A tryptophan set in a helix among acidic residues was the most distinctive feature of the site examined here, on a heavy-metal-associated domain-containing protein from Halarchaeum. The binder was a 121-residue nanobody. All structures and effects on binding were computed, and none was measured.

Target sequence: MSYTSSRDDAAYERFELSVAGLEAAEESRVAQRVERAPGVREVRPDAAAGVVTLVAEGEVAVGDAEWILETAGYPVE

Starting nanobody: QVQLQESGGGLVQAGGSLRLSCAASGRTSNIIRMGWFRQAPGKEREFVAAIIVSSGYTNYADSVKGRFTISRDNAKNTVYLQMNSLKPEDTAVYYCAARVVDPNGRKSNYWGQGTQVTVSS

Folding the sequences together gives this model.
Amino acid sequence: MSYTSSRDDAAYERFELSVAGLEAAEESRVAQRVERAPGVREVRPDAAAGVVTLVAEGEVAVGDAEWILETAGYPVE
Amino acid sequence: QVQLQESGGGLVQAGGSLRLSCAASGRTSNIIRMGWFRQAPGKEREFVAAIIVSSGYTNYADSVKGRFTISRDNAKNTVYLQMNSLKPEDTAVYYCAARVVDPNGRKSNYWGQGTQVTVSS
Repeated sequence: MSYTSSRDDAAYERFELSVAGLEAAEESRVAQRVERAPGVREVRPDAAAGVVTLVAEGEVAVGDAEWILETAGYPVE
Repeated sequence: QVQLQESGGGLVQAGGSLRLSCAASGRTSNIIRMGWFRQAPGKEREFVAAIIVSSGYTNYADSVKGRFTISRDNAKNTVYLQMNSLKPEDTAVYYCAARVVDPNGRKSNYWGQGTQVTVSS
């Protein structure tokens, strides 16, 4: 049953970003930085796969997350 | 290629306001997003605000929501950051950024040199 967040759930999609140079020791720092992006709900870094998975409001939020990653030293492919 | 030039930084008392400008020149027709980042001494550069050129949609970092407004002049390749209710924690070098997508889909980022904002109590 949809309780209170049905718009929020419907507005969020899963996105996967390929990220160069991500290391396991940096995963928590990366997640903390990217979570600050507007419209980003969840961040799951995976250094072994070289990706960061986002649950976000769409391409605008993803674009902002990409800028944050790049300024933190993690170029998005 | 795109060149970005920031202006409008300076010294302001807490509670005050400043308006930053960023003028884009060069091959500006492919700019799809413009925005602002900032870097305080000893800290990492952090996202502040962004605007999508085609739609005017805006995003803000939580720390500046309700106080800062990003806008763009449609006739110019210029974006502004109106900063109200400034706090000492807003002290930083503010960098303009632009994201460009060429006709082949290649993405590039461009940065300005930065403008200093200092908020005194």

Numbering is sequential along each chain rather than following an antibody scheme. Each substitution was made in the working design, the best binder so far. This was initially the starting nanobody, which could not be placed reliably on the target.

## Trial 1: N109Y

Placed in the working design, N109Y in CDR3 seemed unfavorable to predicted binding. Neither the asparagine nor the bulkier tyrosine gave a dependable complex, so contacts could not explain the loss.

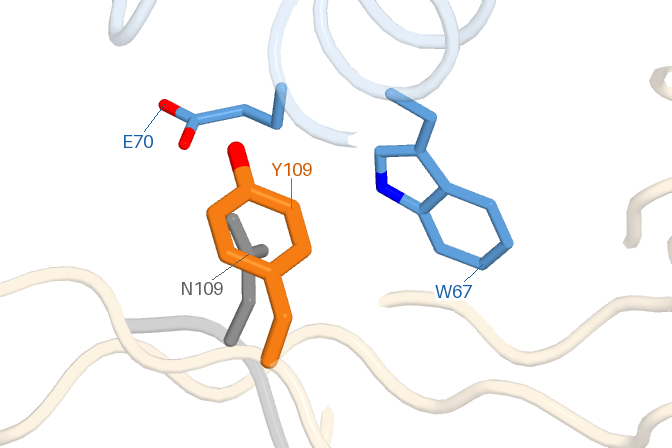
Close-up of N109Y with target W67 and E70, showing the old side chain in gray, the new one in orange and target residues in blue. Each close-up shows one of several predicted models, with close polar atoms joined by dashes; the text goes by what most predictions agree on, which may be fewer bonds.

## Trial 2: G35D

The G35D variant was predicted to be a weaker binder than the working design. A charged side chain replaced glycine in CDR1, but the binding geometry was uncertain both before and after.

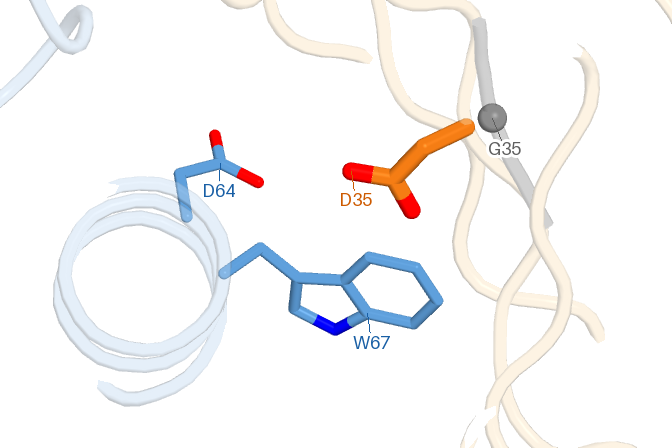
G35D with target D64 and W67.

## Trial 3: A98T

For A98T in CDR3, the takeaway was that predicted binding held steady. The variant could be positioned on the target, with the threonine grazing target W67, but this brought no clear benefit and alanine was retained.

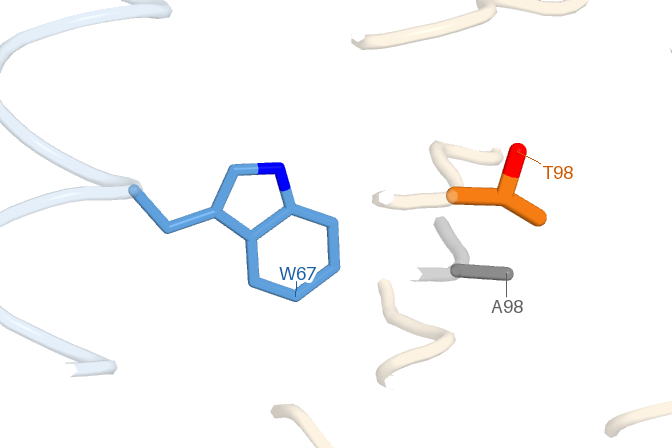
A98T with target W67.

## Trial 4: I52V

With I52V present in CDR2, the binder's hold on the target was predicted to tighten. A credible complex emerged, in which the valine lightly touched target V60. So marginal a contact hardly explained the gain, although the shorter side chain may have let CDR2 settle more easily. I52V was carried forward.

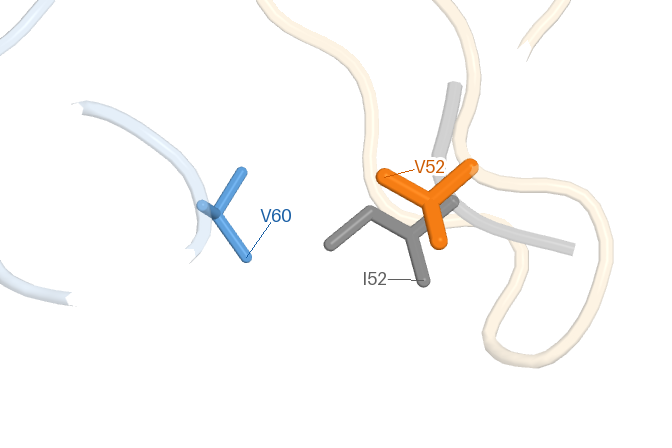
I52V with target V60.

## Trial 5: R33H

In the updated working design, R33H in CDR1 appeared detrimental to modelled binding. The binder's R33 had hydrogen-bonded to the backbone of target V60, lain against G63 and W67, and formed a salt bridge with D64. With histidine, which is shorter and mostly uncharged, no reliable complex was obtained. Arginine's reach and charge were probably both important.

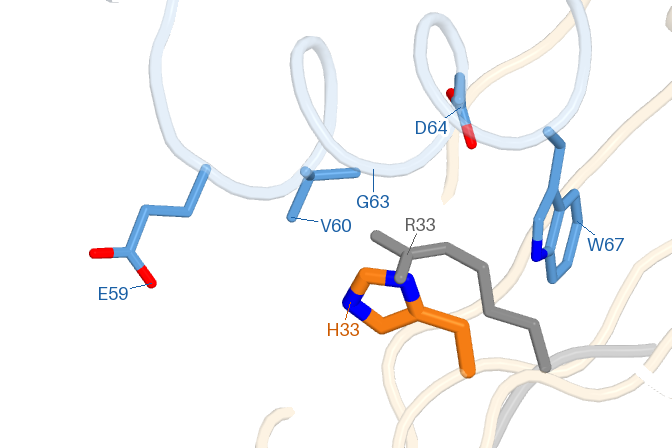
R33H with target E59, V60, G63, D64 and W67.

## Trial 6: R99N

The R99N variant was expected to bind more weakly than the working design. In CDR3, R99 had formed salt bridges with target E66 and E70 while resting against W67. The asparagine variant had no well-defined placement, suggesting that this acidic patch needed a long, positively charged partner.

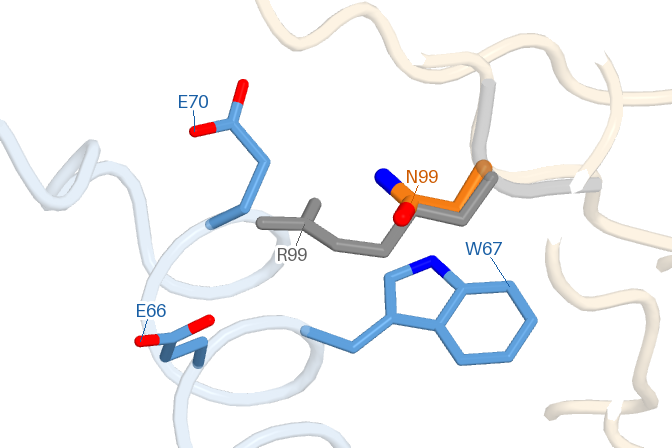
R99N with target E66, W67 and E70.

## Trial 7: N109D

The result for N109D was that predicted binding deteriorated. The binder's N109 had hydrogen-bonded to target W67 and E70, whereas the variant could not be positioned with confidence. Aspartate has nearly the same shape, but it lacks the amide donor and would plausibly be repelled by E70.

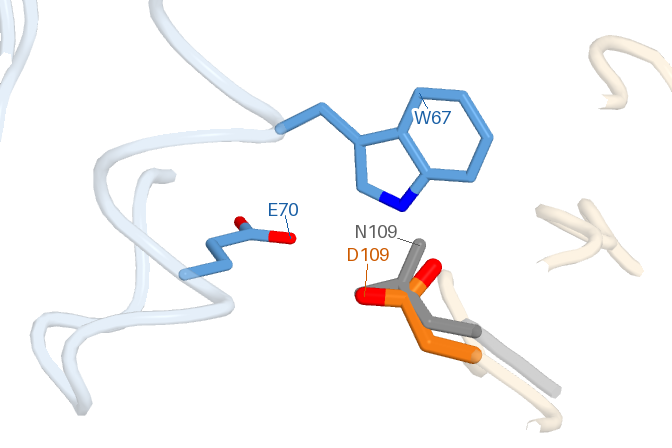
N109D with target W67 and E70.

## Trial 8: R33Y

Once R33Y was introduced, the binder's modelled hold loosened greatly. The arginine's contacts with target V60, G63, W67 and D64 gave way to an uncertain arrangement. Tyrosine can pack and hydrogen-bond, but like histidine it apparently could not replace a flexible cation beside D64.

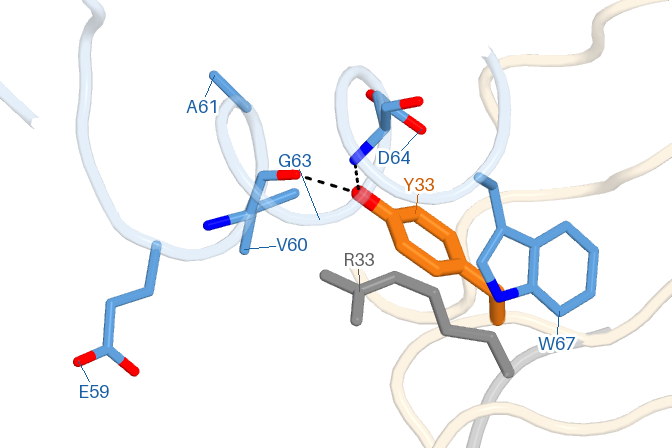
R33Y with target E59, V60, A61, G63, D64 and W67.

## Trial 9: I32D

When placed in the working design, I32D in CDR1 seemed favorable to predicted binding. Neither residue made persistent contact with the target. Elsewhere, binder K107 began to pack against target E70, and binder F47 lost its contact with D64. The benefit was presumably indirect, perhaps arising from loop shape or from replacing an exposed hydrophobic group. I32D was retained.

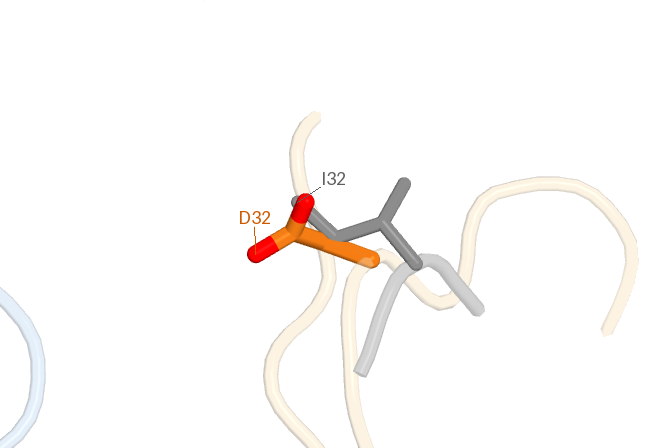
I32D, with no target residue near enough to be drawn.

## Trial 10: S108H

The S108H variant was computed to be a weaker binder than the working design. Neither side chain at this CDR3 position engaged the target consistently, but the salt bridge between binder E46 and target R36 disappeared. The larger ring may have shifted how the nanobody sat.

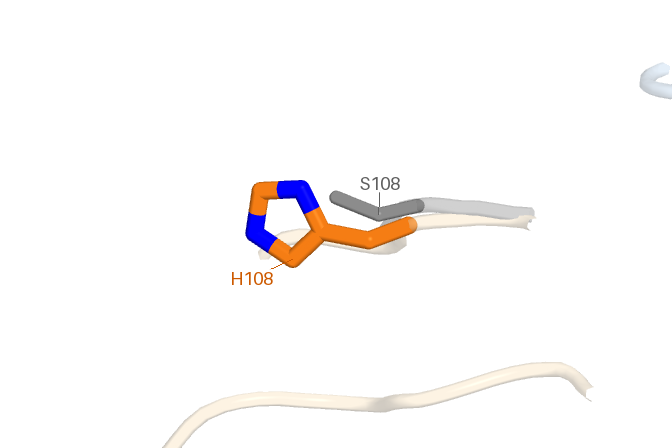
S108H, with no target residue within drawing range.

## Trial 11: A97L

For A97L, the outcome was a large deterioration in predicted binding. Alanine and leucine at this CDR3 position both packed against target W67, but with leucine, binder R99 lost its salt bridge to E70 and K107 lost its packing there. The extra bulk probably pushed the loop away from the target helix.

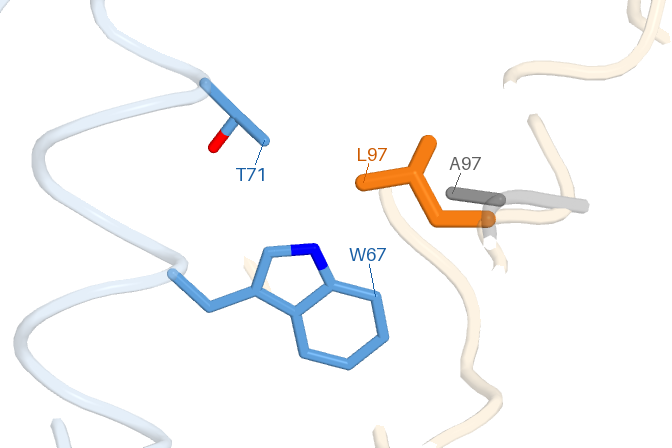
A97L with target W67 and T71.

## Trial 12: R33N

With R33N in place, the binder's grip was predicted to loosen sharply. The arginine had again spanned target V60, G63, D64 and W67, and without it the complex was poorly defined. Polarity alone appeared insufficient, since asparagine lacks both the length and the charge.

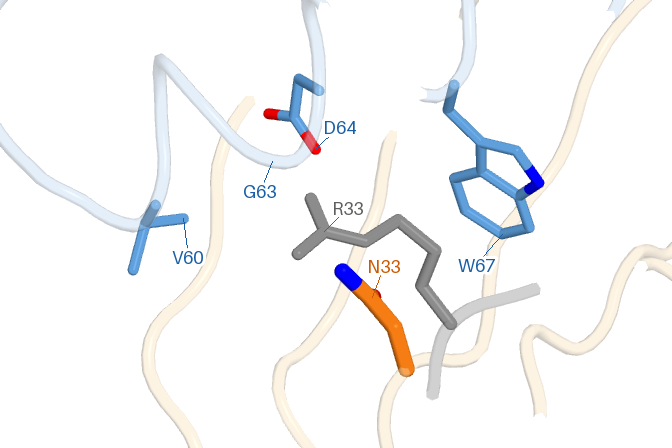
R33N with target V60, G63, D64 and W67.

## Trial 13: N109I

In the working design, N109I appeared highly unfavorable to modelled binding. Isoleucine packed against target W67 but gave up the asparagine's hydrogen bonds to W67 and E70. Hydrophobic contact alone seemed a poor exchange, possibly because it left polar target groups without a partner.

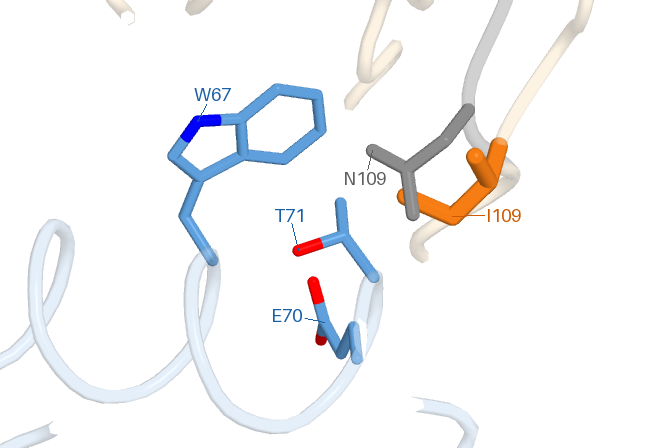
N109I with target W67, E70 and T71.

## Trial 14: N109T

The N109T variant was predicted to be a stronger binder than the working design. Threonine kept a hydrogen bond to target W67 and added packing against W67 and T71. This apparently outweighed the loss of the hydrogen bond to E70 and of the salt bridge between binder E46 and target R36. Unlike tyrosine, aspartate or isoleucine, threonine is at once small, neutral and polar, which may explain its fit. N109T joined the working design.

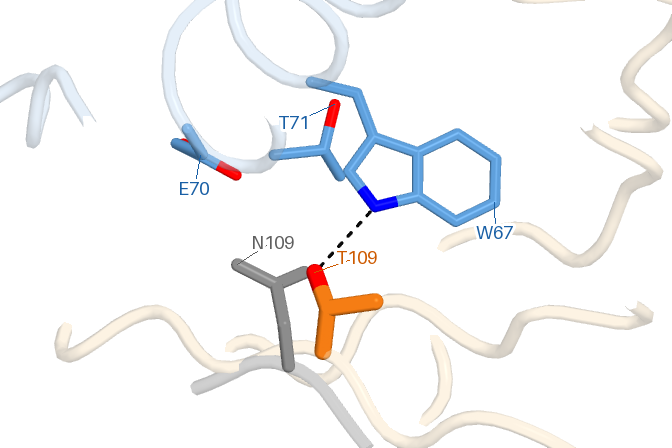
N109T with target W67, E70 and T71.

## Trial 15: S108H

When S108H was retested beside T109, the finding was that predicted binding deteriorated. The position still made no lasting target contact, and this time binder R33 lost its hydrogen bond to the backbone of target V60. Both tests were consistent with histidine disturbing the interface indirectly.

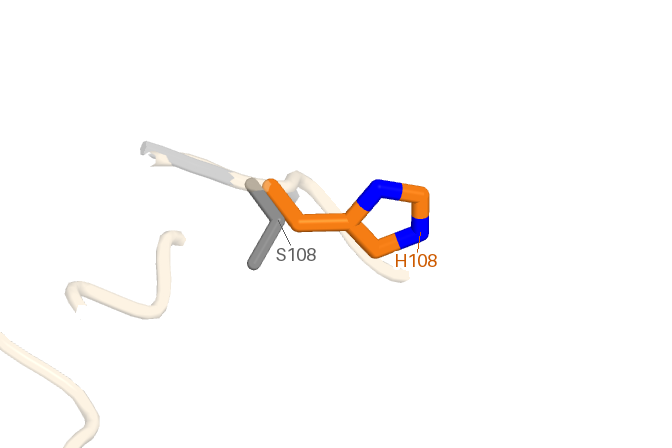
S108H, with no target residue close enough to appear.

## Trial 16: G35D

With G35D in the current working design, the predicted hold loosened markedly. Binder G35 had just brushed target W67, and the aspartate variant found no trustworthy placement. Glycine probably left room for the indole ring, whereas aspartate would add bulk and negative charge against an already acidic helix.

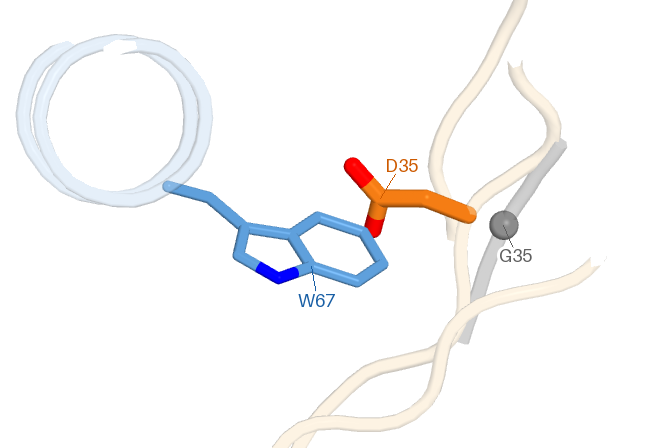
The G35D variant laid onto the earlier design's pose, with target W67.

## Trial 17: R33H

Placed in the current working design, R33H seemed strongly unfavorable to predicted binding. Arginine had retained its contacts with target V60, G63, D64 and W67, and histidine again left the geometry unresolved. The intervening substitutions had apparently not reduced the dependence on this arginine.

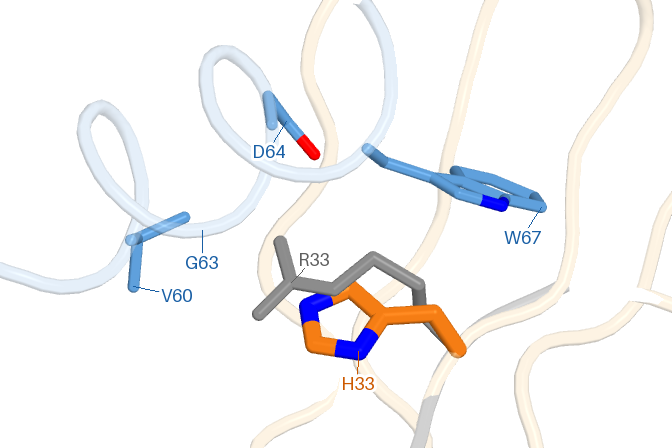
The R33H variant laid onto the earlier design's pose, with target V60, G63, D64 and W67.

## Trial 18: Y57I

The Y57I variant was expected to bind more strongly than the working design. Both side chains at this CDR2 position packed against target V60, and with isoleucine the salt bridge between binder E46 and target R36 returned. A smaller aliphatic group may have fitted the valine better and allowed the framework to reseat. Y57I was kept.

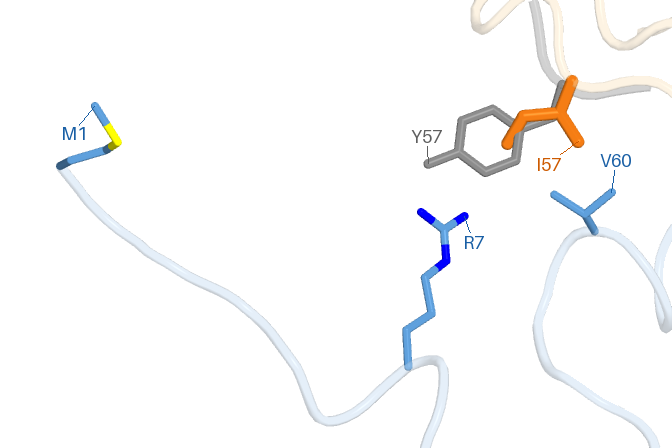
Y57I with target M1, R7 and V60.

## Final design

The best design overall combined I52V, I32D, N109T and Y57I. Its interface was modelled with confidence, and its predicted binding was far better than that of the starting nanobody.

Final sequence: QVQLQESGGGLVQAGGSLRLSCAASGRTSNIDRMGWFRQAPGKEREFVAAIVVSSGITNYADSVKGRFTISRDNAKNTVYLQMNSLKPEDTAVYYCAARVVDPNGRKSTYWGQGTQVTVSS

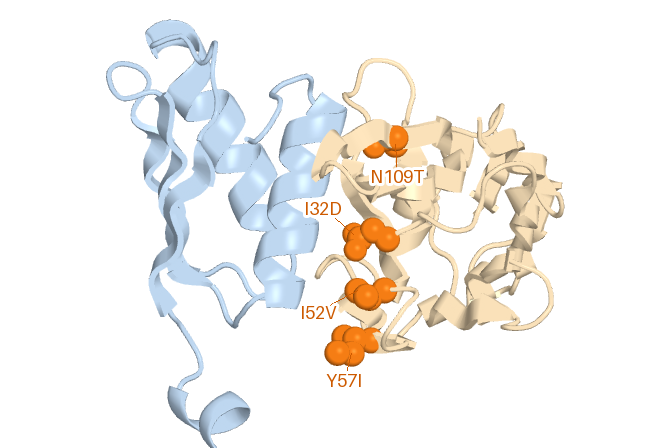
The final complex, with the target in pale blue, the binder in pale orange and side chains that differ from the start as orange spheres.

## What the predictions favored

The modelled interface centered on target W67, enclosed by binder R33, F37, A50, A97, R99 and T109. The predictions favored small residues beside this ring: glycine at binder position 35, alanine at 97, and at 109 a threonine able to both hydrogen-bond and pack.

The surrounding acids were matched by long cations, with binder R33 pairing with target D64, R99 with E66 and E70, and K107 with E66. Near target V60, the smaller aliphatic residues V52 and I57 were preferred in the binder.

Other contacts were modelled but not tested by substitution. Binder E44 paired with target R29 and the target's own R33, and binder E46 with target R36. Binder F47 packed against target P38 and I68, binder N59 touched P38 and hydrogen-bonded to D64, and binder F37 and W111 rested on target T71.

Away from direct contact, the predictions favored aspartate over isoleucine at binder position 32 and serine over histidine at 108. They argued against replacing the binder's R33 or R99, adding bulk at 97, placing aspartate at 35 or 109, or using a large or purely hydrophobic side chain at 109.